Designing a Minibinder for a Helical Site on an ATP-Cone Protein

A surface that mixes charged and greasy side chains asks two things of a binder: to cover the nonpolar atoms, and to offer partners to any polar groups it takes away from water. The target here, an ATP-cone domain-containing protein from Candidatus Woesebacteria, has such a site, with arginines beside leucine, isoleucine, proline and methionine on a mostly helical face. All structures and effects described below come from computer prediction, not from measurement.

Target sequence, possibly one domain of the protein: MSGVLQIQKKDGSSQDYDRRKLLTSLIRAQATPEQAMRVATDIETWLVSQNIQVVKSDDIKARIMEDLNKINPDAAHAYEVYKKAVAEAQK

Starting design, a minibinder of 94 residues: NILAKFFGLPESVADSFEVLSITPFDLPSTNFVQFDFLIKSKSGKEYDPFLRVDKKTGKKFIYALVVNEIVVPNPTPKEVEKILKEIIEEDKKQ

Modelled complex:
Amino acid sequence: MSGVLQIQKKDGSSQDYDRRKLLTSLIRAQATPEQAMRVATDIETWLVSQNIQVVKSDDIKARIMEDLNKINPDAAHAYEVYKKAVAEAQK
Amino acid sequence: NILAKFFGLPESVADSFEVLSITPFDLPSTNFVQFDFLIKSKSGKEYDPFLRVDKKTGKKFIYALVVNEIVVPNPTPKEVEKILKEIIEEDKKQ
């Protein structure tokens, strides 16, 4: 079985951590390509430092928001708004 | 083929990928709507080309391509074609 890090969601489901999906989310939030790659690298460094196989969705989102606010506060806001818009569209 | 049409790709290249979704995002600080494509190659790997369309004129350009754990900024249609052809050839090695 692979050693791929798992993201555990509030509903109990899980999914593989996927750098591509993170990069895509950041581009949707209007981060530049360079900013998206920087944030993804910082998140992965943080995940390695945690020495875990499972991370809670809320914990990784909080860290993403923290990193985005440091380099692109408008992208951090757009990321939050985007998450609300996606949830509303699914209804 | 919608991928060929919107990204200016040869049909033979576009036909090697399945379009799984197209998600629009309004970019309120700009005049653009961004379309996030999710595509899948024959090997099952997923890729994300991003298209931006000017809301007033309909003019479009490729904003980014997420591939191989990097983001390729503002690629031309020819650059996207080259990258996708490389993916097709890599898939044949499987």

The binder meets the target mainly with side chains from its five strands. Each candidate mutates the best design so far, initially the starting design, and is compared with it.

The first candidate carries E69K. In a binder loop, Glu69 lies against target Arg19 and forms a backbone hydrogen bond with it. The modelled interface is essentially unchanged. Lys69 keeps both interactions despite the reversed charge, which suggests that the backbone matters more here than the end of the side chain.

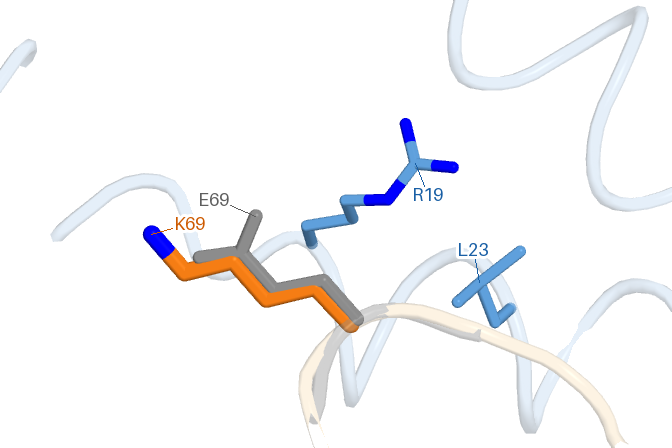
E69K near target Arg19 and Leu23, with the old side chain in gray, the new one in orange and target residues in blue. Dashes in these pictures mark polar contacts in a single prediction; the description keeps to bonds found in a majority of the models.

The next candidate combines Y63L and I70F. Binder Tyr63, on strand 4, packs against target Ile27 and Pro33, while Ile70, on strand 5, rests on target Met37. The modelled interface deteriorates. Leu63 only grazes the tyrosine's partners, and Phe70 hardly reaches target Leu23 and Met37. Looser nonpolar packing is a likely cause, though the blame cannot be divided between the mutations.

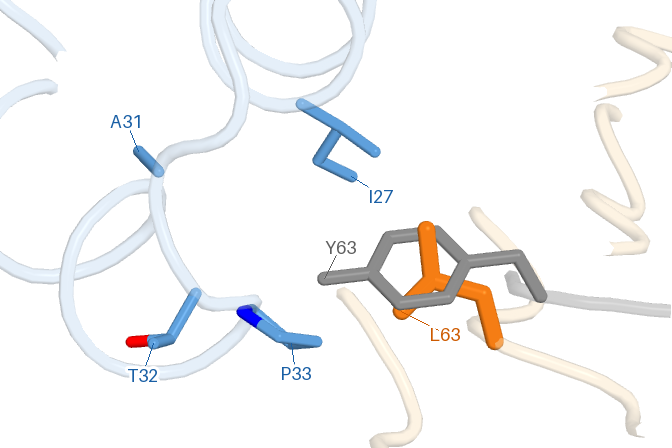
Y63L beside target Ile27, Ala31, Thr32 and Pro33.

I70N puts a polar amide in place of the binder isoleucine that contacts target Met37. Predicted stability holds steady. Asn70 still packs against the methionine, so this contact apparently does not require a hydrophobic residue.

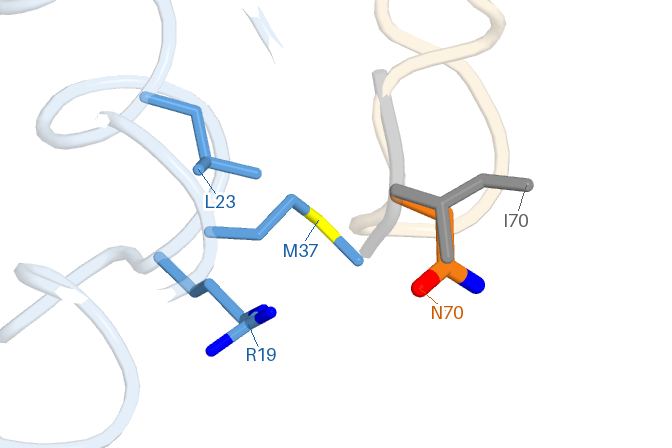
I70N with target Arg19, Leu23 and Met37.

V66W and V71L enlarge two binder valines. Val66, on strand 4, touches target Arg20 and Leu23, and Val71, on strand 5, sits among target Leu23, Ile27, Pro33 and Met37. Together they are predicted to destabilize the complex severely. The model no longer places the binder with confidence, so no new contacts can be described. There may be too little room for added bulk at one or both positions.

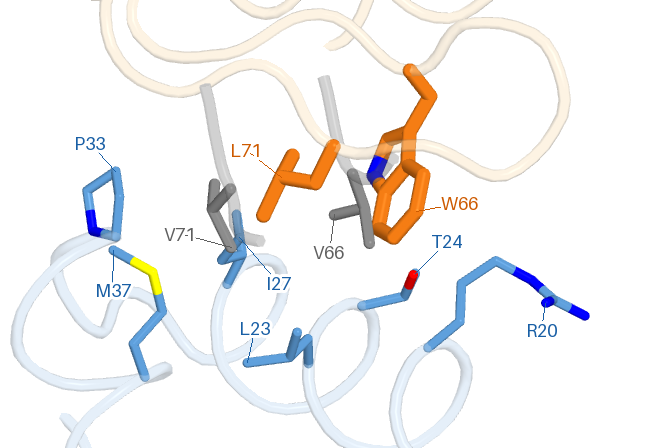
V71L and V66W amid target Arg20, Leu23, Thr24, Ile27, Pro33 and Met37.

D48W changes strand 3, where binder Asp48 packs against target Arg20 and Thr24, forming a salt bridge with the first and a hydrogen bond with the second. The modelled interface comes out about the same. Trp48 retains only the packing, and binder Glu46 also loses its salt bridge to Arg20, while binder Val66 gains contact with Thr24. The broad ring may make up in covered surface for the missing polar bonds.

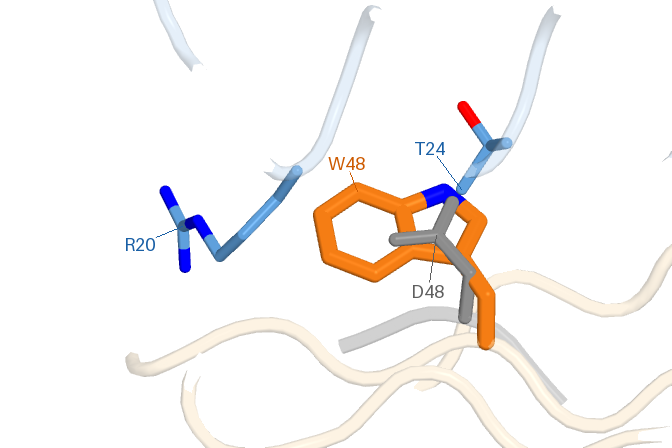
D48W next to target Arg20 and Thr24.

Another candidate pairs L38R with V66S. Binder Leu38, on strand 2, just brushes target Arg20, and Val66 packs against that arginine and target Leu23. This pair is predicted to destabilize the complex, and the binder's position becomes uncertain. A positive charge near Arg20 could be repelled, and serine could leave Leu23 poorly covered; either might explain the result.

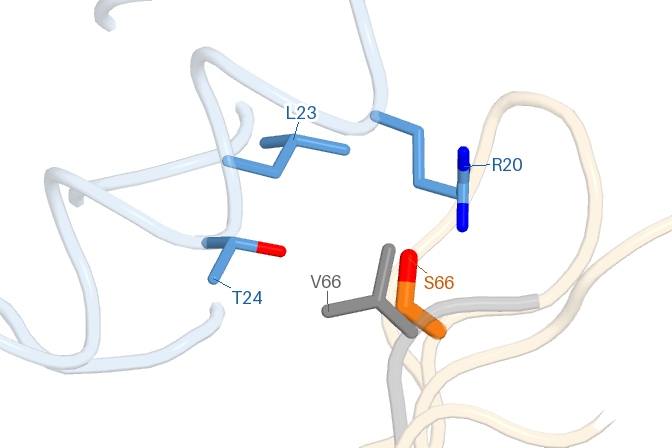
V66S with target Arg20, Leu23 and Thr24.

K59E and E69K reverse two charges. Binder Lys59, on strand 4, has no consistent contact with the target, whereas Glu69 adjoins target Arg19. The prediction shows no appreciable change. Glu59 likewise finds no lasting partner, and Lys69 preserves the packing and backbone hydrogen bond, so the contacts give little reason for a difference.

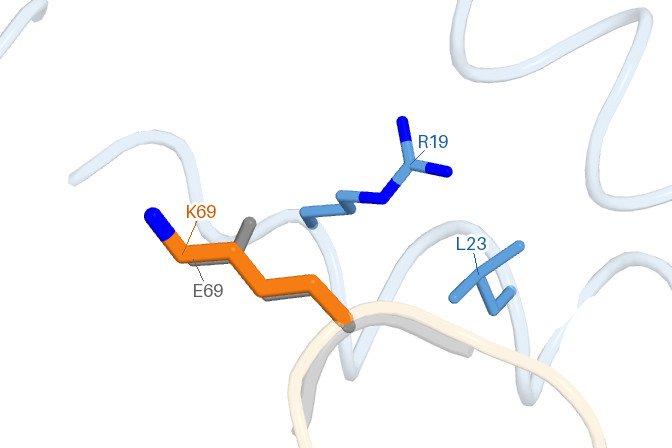
E69K beside target Arg19 and Leu23.

In the following candidate, E69Y replaces the binder glutamate at target Arg19, and V71P replaces the valine surrounded by target Leu23, Ile27, Pro33 and Met37. The modelled interface deteriorates, leaving no dependable picture of the complex. Proline lacks an amide hydrogen and often distorts a strand, which makes it a plausible culprit, although this candidate does not separate the two mutations.

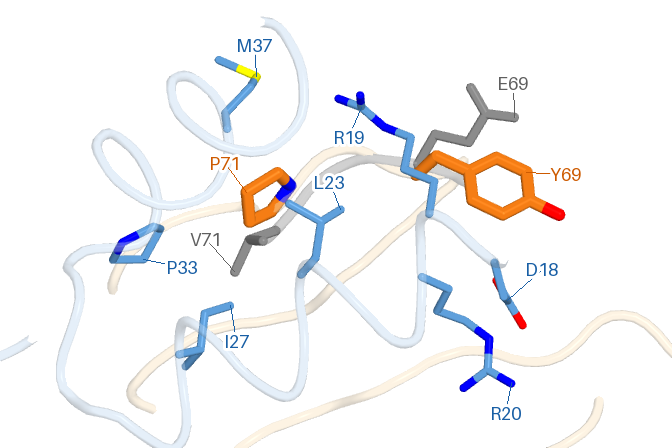
V71P and E69Y with target Arg19, Leu23, Ile27, Pro33, Met37 and neighboring residues.

E46D shortens the binder's strand 3 glutamate, which forms a salt bridge with target Arg20, and P73L replaces its strand 5 proline, which lies against target Pro33. A large destabilization is predicted, and the model cannot settle on a binding arrangement. Aspartate may fall short of the arginine, or leucine may spoil a fit that depends on proline's compact, rigid ring.

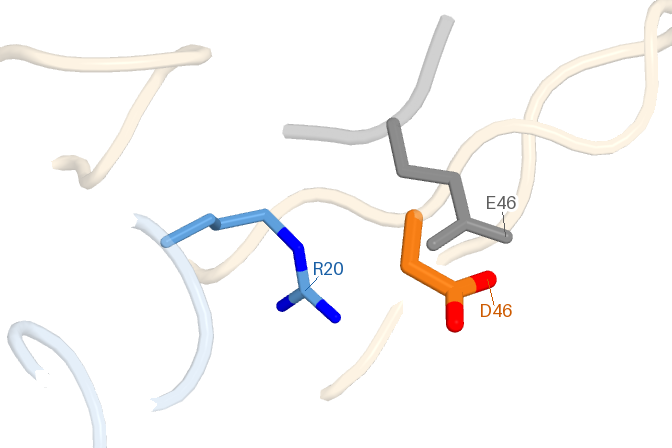
E46D near target Arg20.

D36T removes the charge from binder Asp36, which reaches from strand 2 to form a salt bridge with target Arg28. The modelled interface neither improves nor deteriorates. Thr36 makes only glancing contact with target Thr24 and Arg28, and binder Phe25 stops packing against that arginine. The contacts do not explain why these losses cost so little.

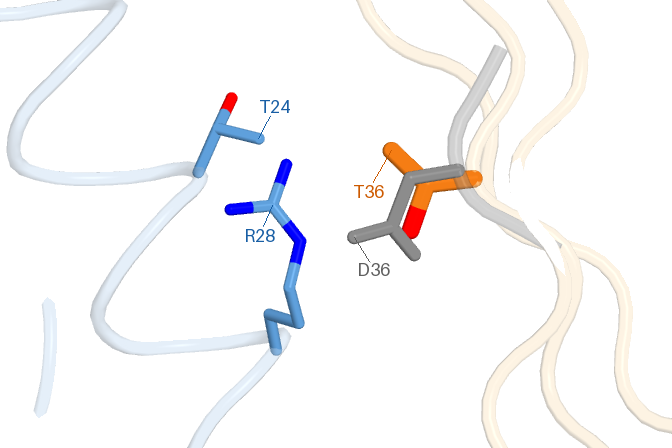
D36T with target Thr24 and Arg28.

D36E and D48N alter both binder aspartates at the interface: Asp36, paired with target Arg28, and Asp48, bonded to target Arg20 and Thr24. The modelled interface improves, and this candidate becomes the best design so far. Glu36 keeps the salt bridge and also packs against Thr24. Asn48 gives up its charge but hydrogen-bonds to both Arg20 and Thr24. Glutamate's extra reach and the amide's ability to donate and accept hydrogen bonds may suit this helix, but the gain belongs to the pair.

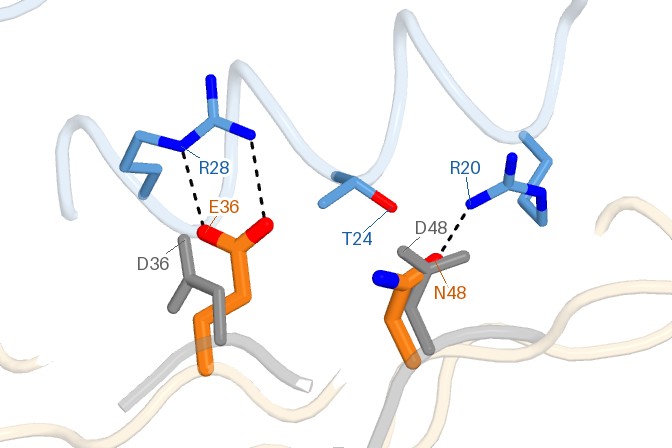
D48N and D36E facing target Arg20, Thr24 and Arg28.

On this new background, I70S shrinks the binder side chain that rests on target Met37. Little happens to the predicted stability. Ser70 scarcely meets target Leu23 and Met37, and a hydrogen bond that binder Gln34 was making to the backbone of target Ile27 disappears. As with asparagine, the result suggests that position 70 contributes little.

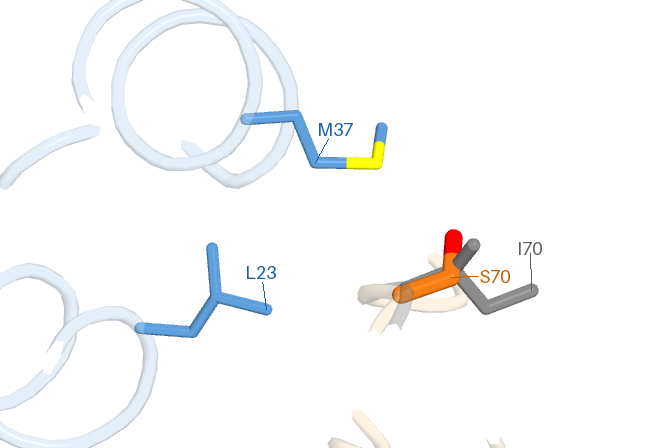
I70S near target Leu23 and Met37.

E69N makes binder Glu69, the neighbor of target Arg19, shorter and neutral. The modelled interface stays level. Asn69 has the same packing and backbone hydrogen bond as glutamate and lysine, further evidence that this contact is indifferent to charge.

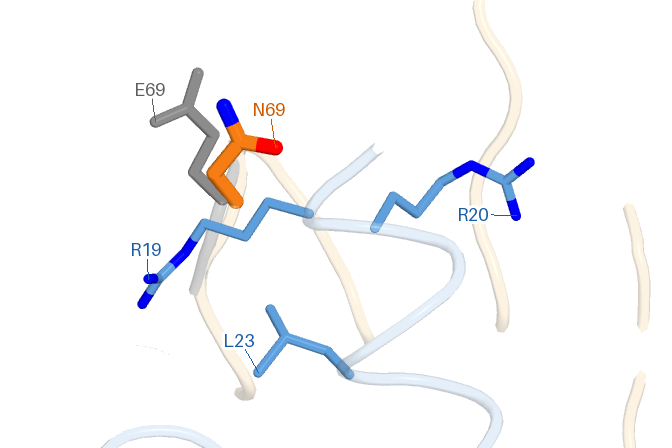
E69N with target Arg19, Arg20 and Leu23.

F25Y adds a hydroxyl to binder Phe25, which packs from strand 1 against target Arg28, and A64R lengthens Ala64, on strand 4, which lightly touches target Pro33. The modelled interface deteriorates sharply, and no reliable placement remains. Forcing a long, charged side chain toward the nonpolar patch seems the likelier cause, but the hydroxyl cannot be ruled out.

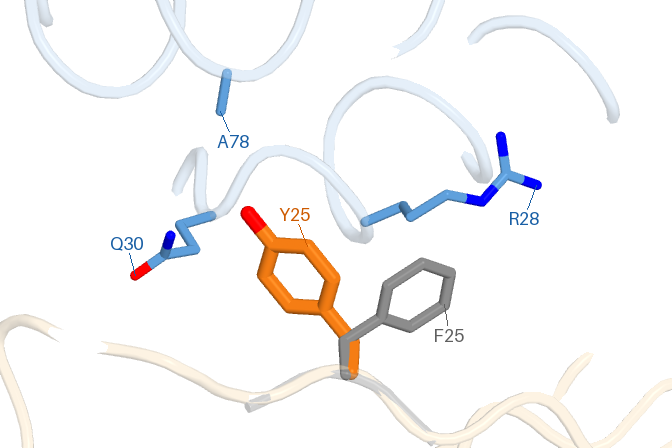
F25Y near target Arg28, Gln30 and Ala78, with the variant laid onto the earlier design's pose.

N48W and E69Y introduce two aromatic rings. Binder Asn48 hydrogen-bonds to target Arg20 and Thr24, and Glu69 lies along target Arg19. Their net predicted effect is negligible. Trp48 packs against Arg20 and Thr24, again with loss of the salt bridge from binder Glu46. Tyr69 keeps the backbone hydrogen bond and contacts both arginines. Packing probably offsets the lost polar bonds, and the tolerance of Tyr69 strengthens the earlier suspicion of V71P.

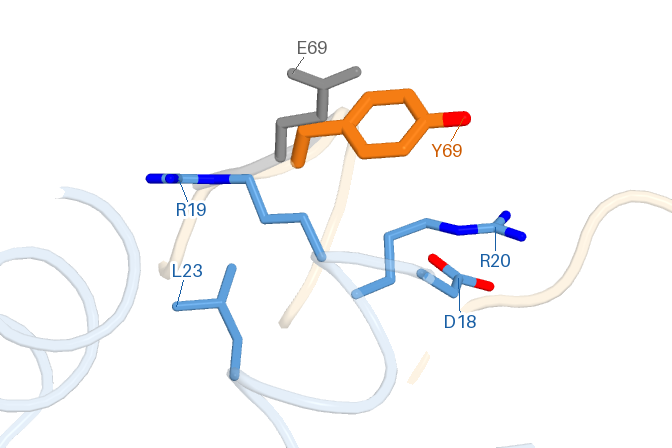
E69Y with target Asp18, Arg19, Arg20 and Leu23.

Q34W replaces the binder's strand 2 glutamine, which hydrogen-bonds to the backbone of target Ile27, while A64V enlarges the alanine at the edge of target Pro33. The combination is predicted to destabilize the complex greatly. Trp34 loses the bond and only skims target Gln30, and Val64 makes marginal contact with Ile27 and Pro33. Binder Val66 gains packing on target Thr24, but Glu36 loses its packing there, Asn48 its hydrogen bond to that threonine, and Ile70 its contact with target Met37. Such scattered losses suggest that the added bulk shifts the binder.

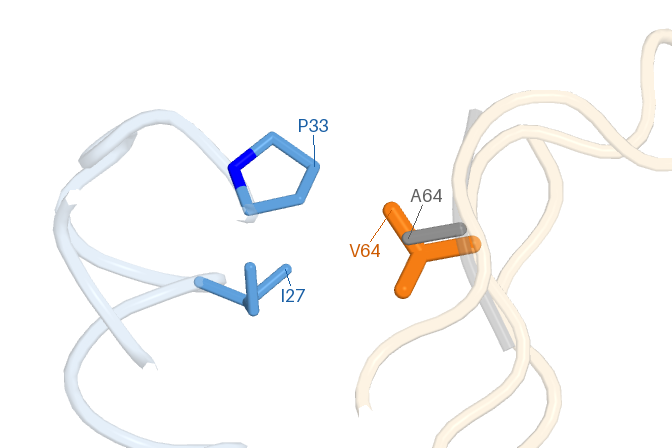
A64V beside target Ile27 and Pro33.

F25E and Y63I remove two binder rings, Phe25 from target Arg28 and Tyr63 from target Ile27 and Pro33. Overall, the modelled interface is much as before. Glu25 packs against target Tyr82 and hydrogen-bonds to it, and binder Phe50 gains contact with Arg28. Meanwhile, Ile63 hardly reaches Pro33, and binder Gln34 loses its bond to Ile27. The gains and losses may cancel, so neither mutation is necessarily neutral alone.

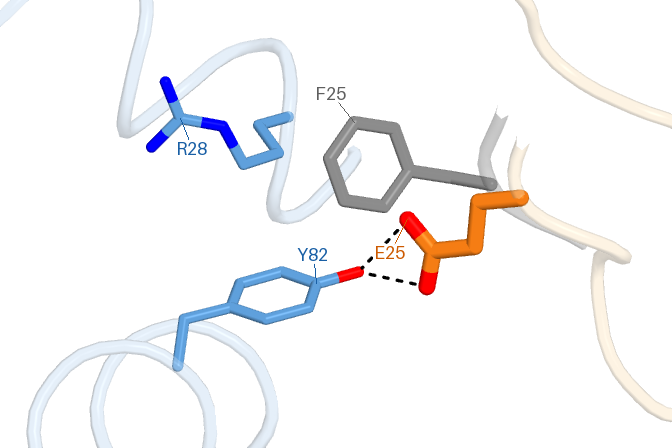
F25E with target Arg28 and Tyr82.

L27R changes a binder loop in which Leu27 packs against target Gln30. This mutation is predicted to stabilize the complex, and the candidate becomes the best design so far. Arg27 hydrogen-bonds to Gln30, binder Phe32 now packs against that glutamine, and binder Tyr63 gains a hydrogen bond to the backbone of target Ala31. A long hydrogen-bond donor probably suits this polar target loop better than leucine does, and may help seat nearby residues.

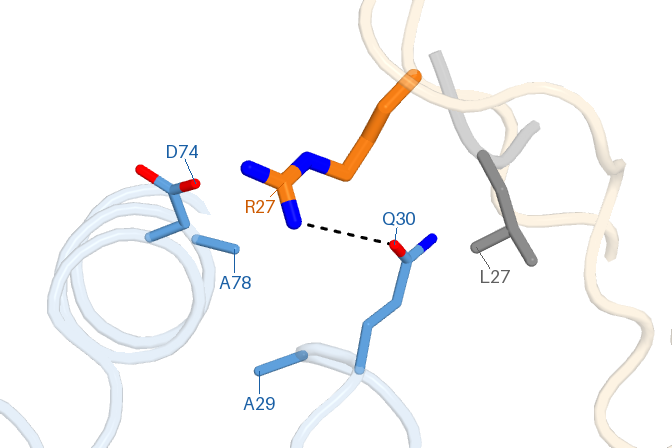
L27R near target Ala29, Gln30, Asp74 and Ala78.

L38D is then combined with E69K. Binder Leu38 sits at the fringe of target Arg20, and Glu69 lies against target Arg19. The modelled interface improves, and both mutations are kept. Asp38 still only brushes Arg20 and Lys69 preserves the glutamate's contacts, but binder Glu46 gains a backbone hydrogen bond with Arg20. Since E69K alone made no difference earlier, a negative charge near Arg20 is the likelier explanation, although L38D is never tested by itself.

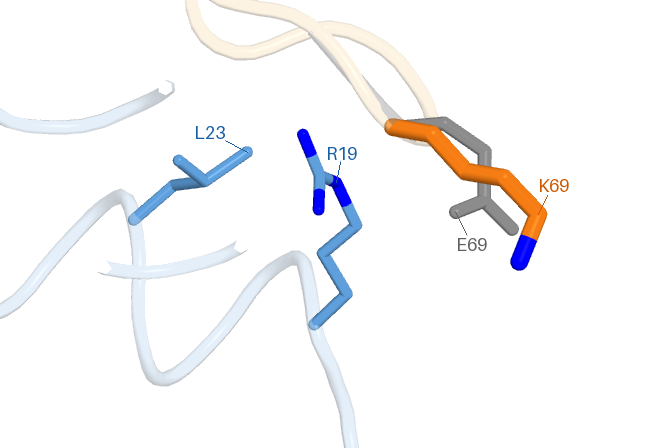
E69K alongside target Arg19 and Leu23.

This candidate is the best design overall, carrying L27R, D36E, L38D, D48N and E69K. Its interface is predicted with confidence and is greatly improved over that of the starting design.

Final design: NILAKFFGLPESVADSFEVLSITPFDRPSTNFVQFEFDIKSKSGKEYNPFLRVDKKTGKKFIYALVVNKIVVPNPTPKEVEKILKEIIEEDKKQ

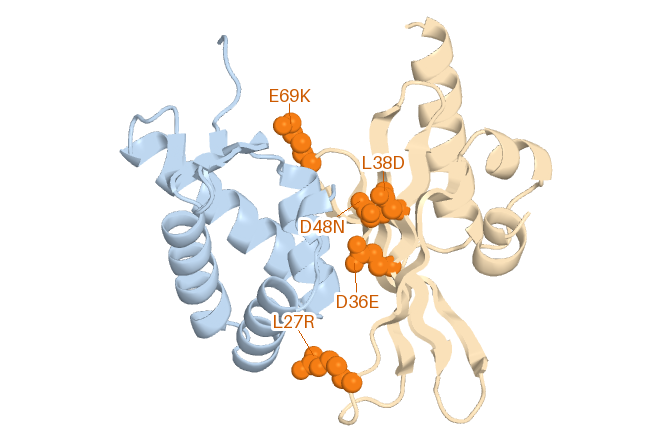
The whole final complex, with the target in pale blue, the binder in pale orange and side chains that differ from the start as orange spheres.

The predictions favor a closely fitted nonpolar center. Binder Phe50, Tyr63, Val66, Val71 and Pro73 cover the patch formed by target Leu23, Ile27 and Pro33, with Val71 also reaching Met37. Valines at 66 and 71, proline at 73 and alanine at 64 are the safest choices. Every candidate that alters one of them is predicted to be less stable, though each carries a second mutation.

Around that center, the predictions favor polar side chains with suitable reach: binder Glu36 for target Arg28, Glu46 and Asn48 for target Arg20, with Asn48 also bonding to Thr24, and Arg27 for target Gln30. Binder Gln34 bonds to the target backbone, and Phe25 packs against target Arg28 and Tyr82. An acid at binder position 38 appears helpful, while position 69 accepts varied side chains and position 70 tolerates small polar ones. The modelled results argue against added bulk in the center, proline at binder position 71 and, tentatively, positive charge beside target Arg20.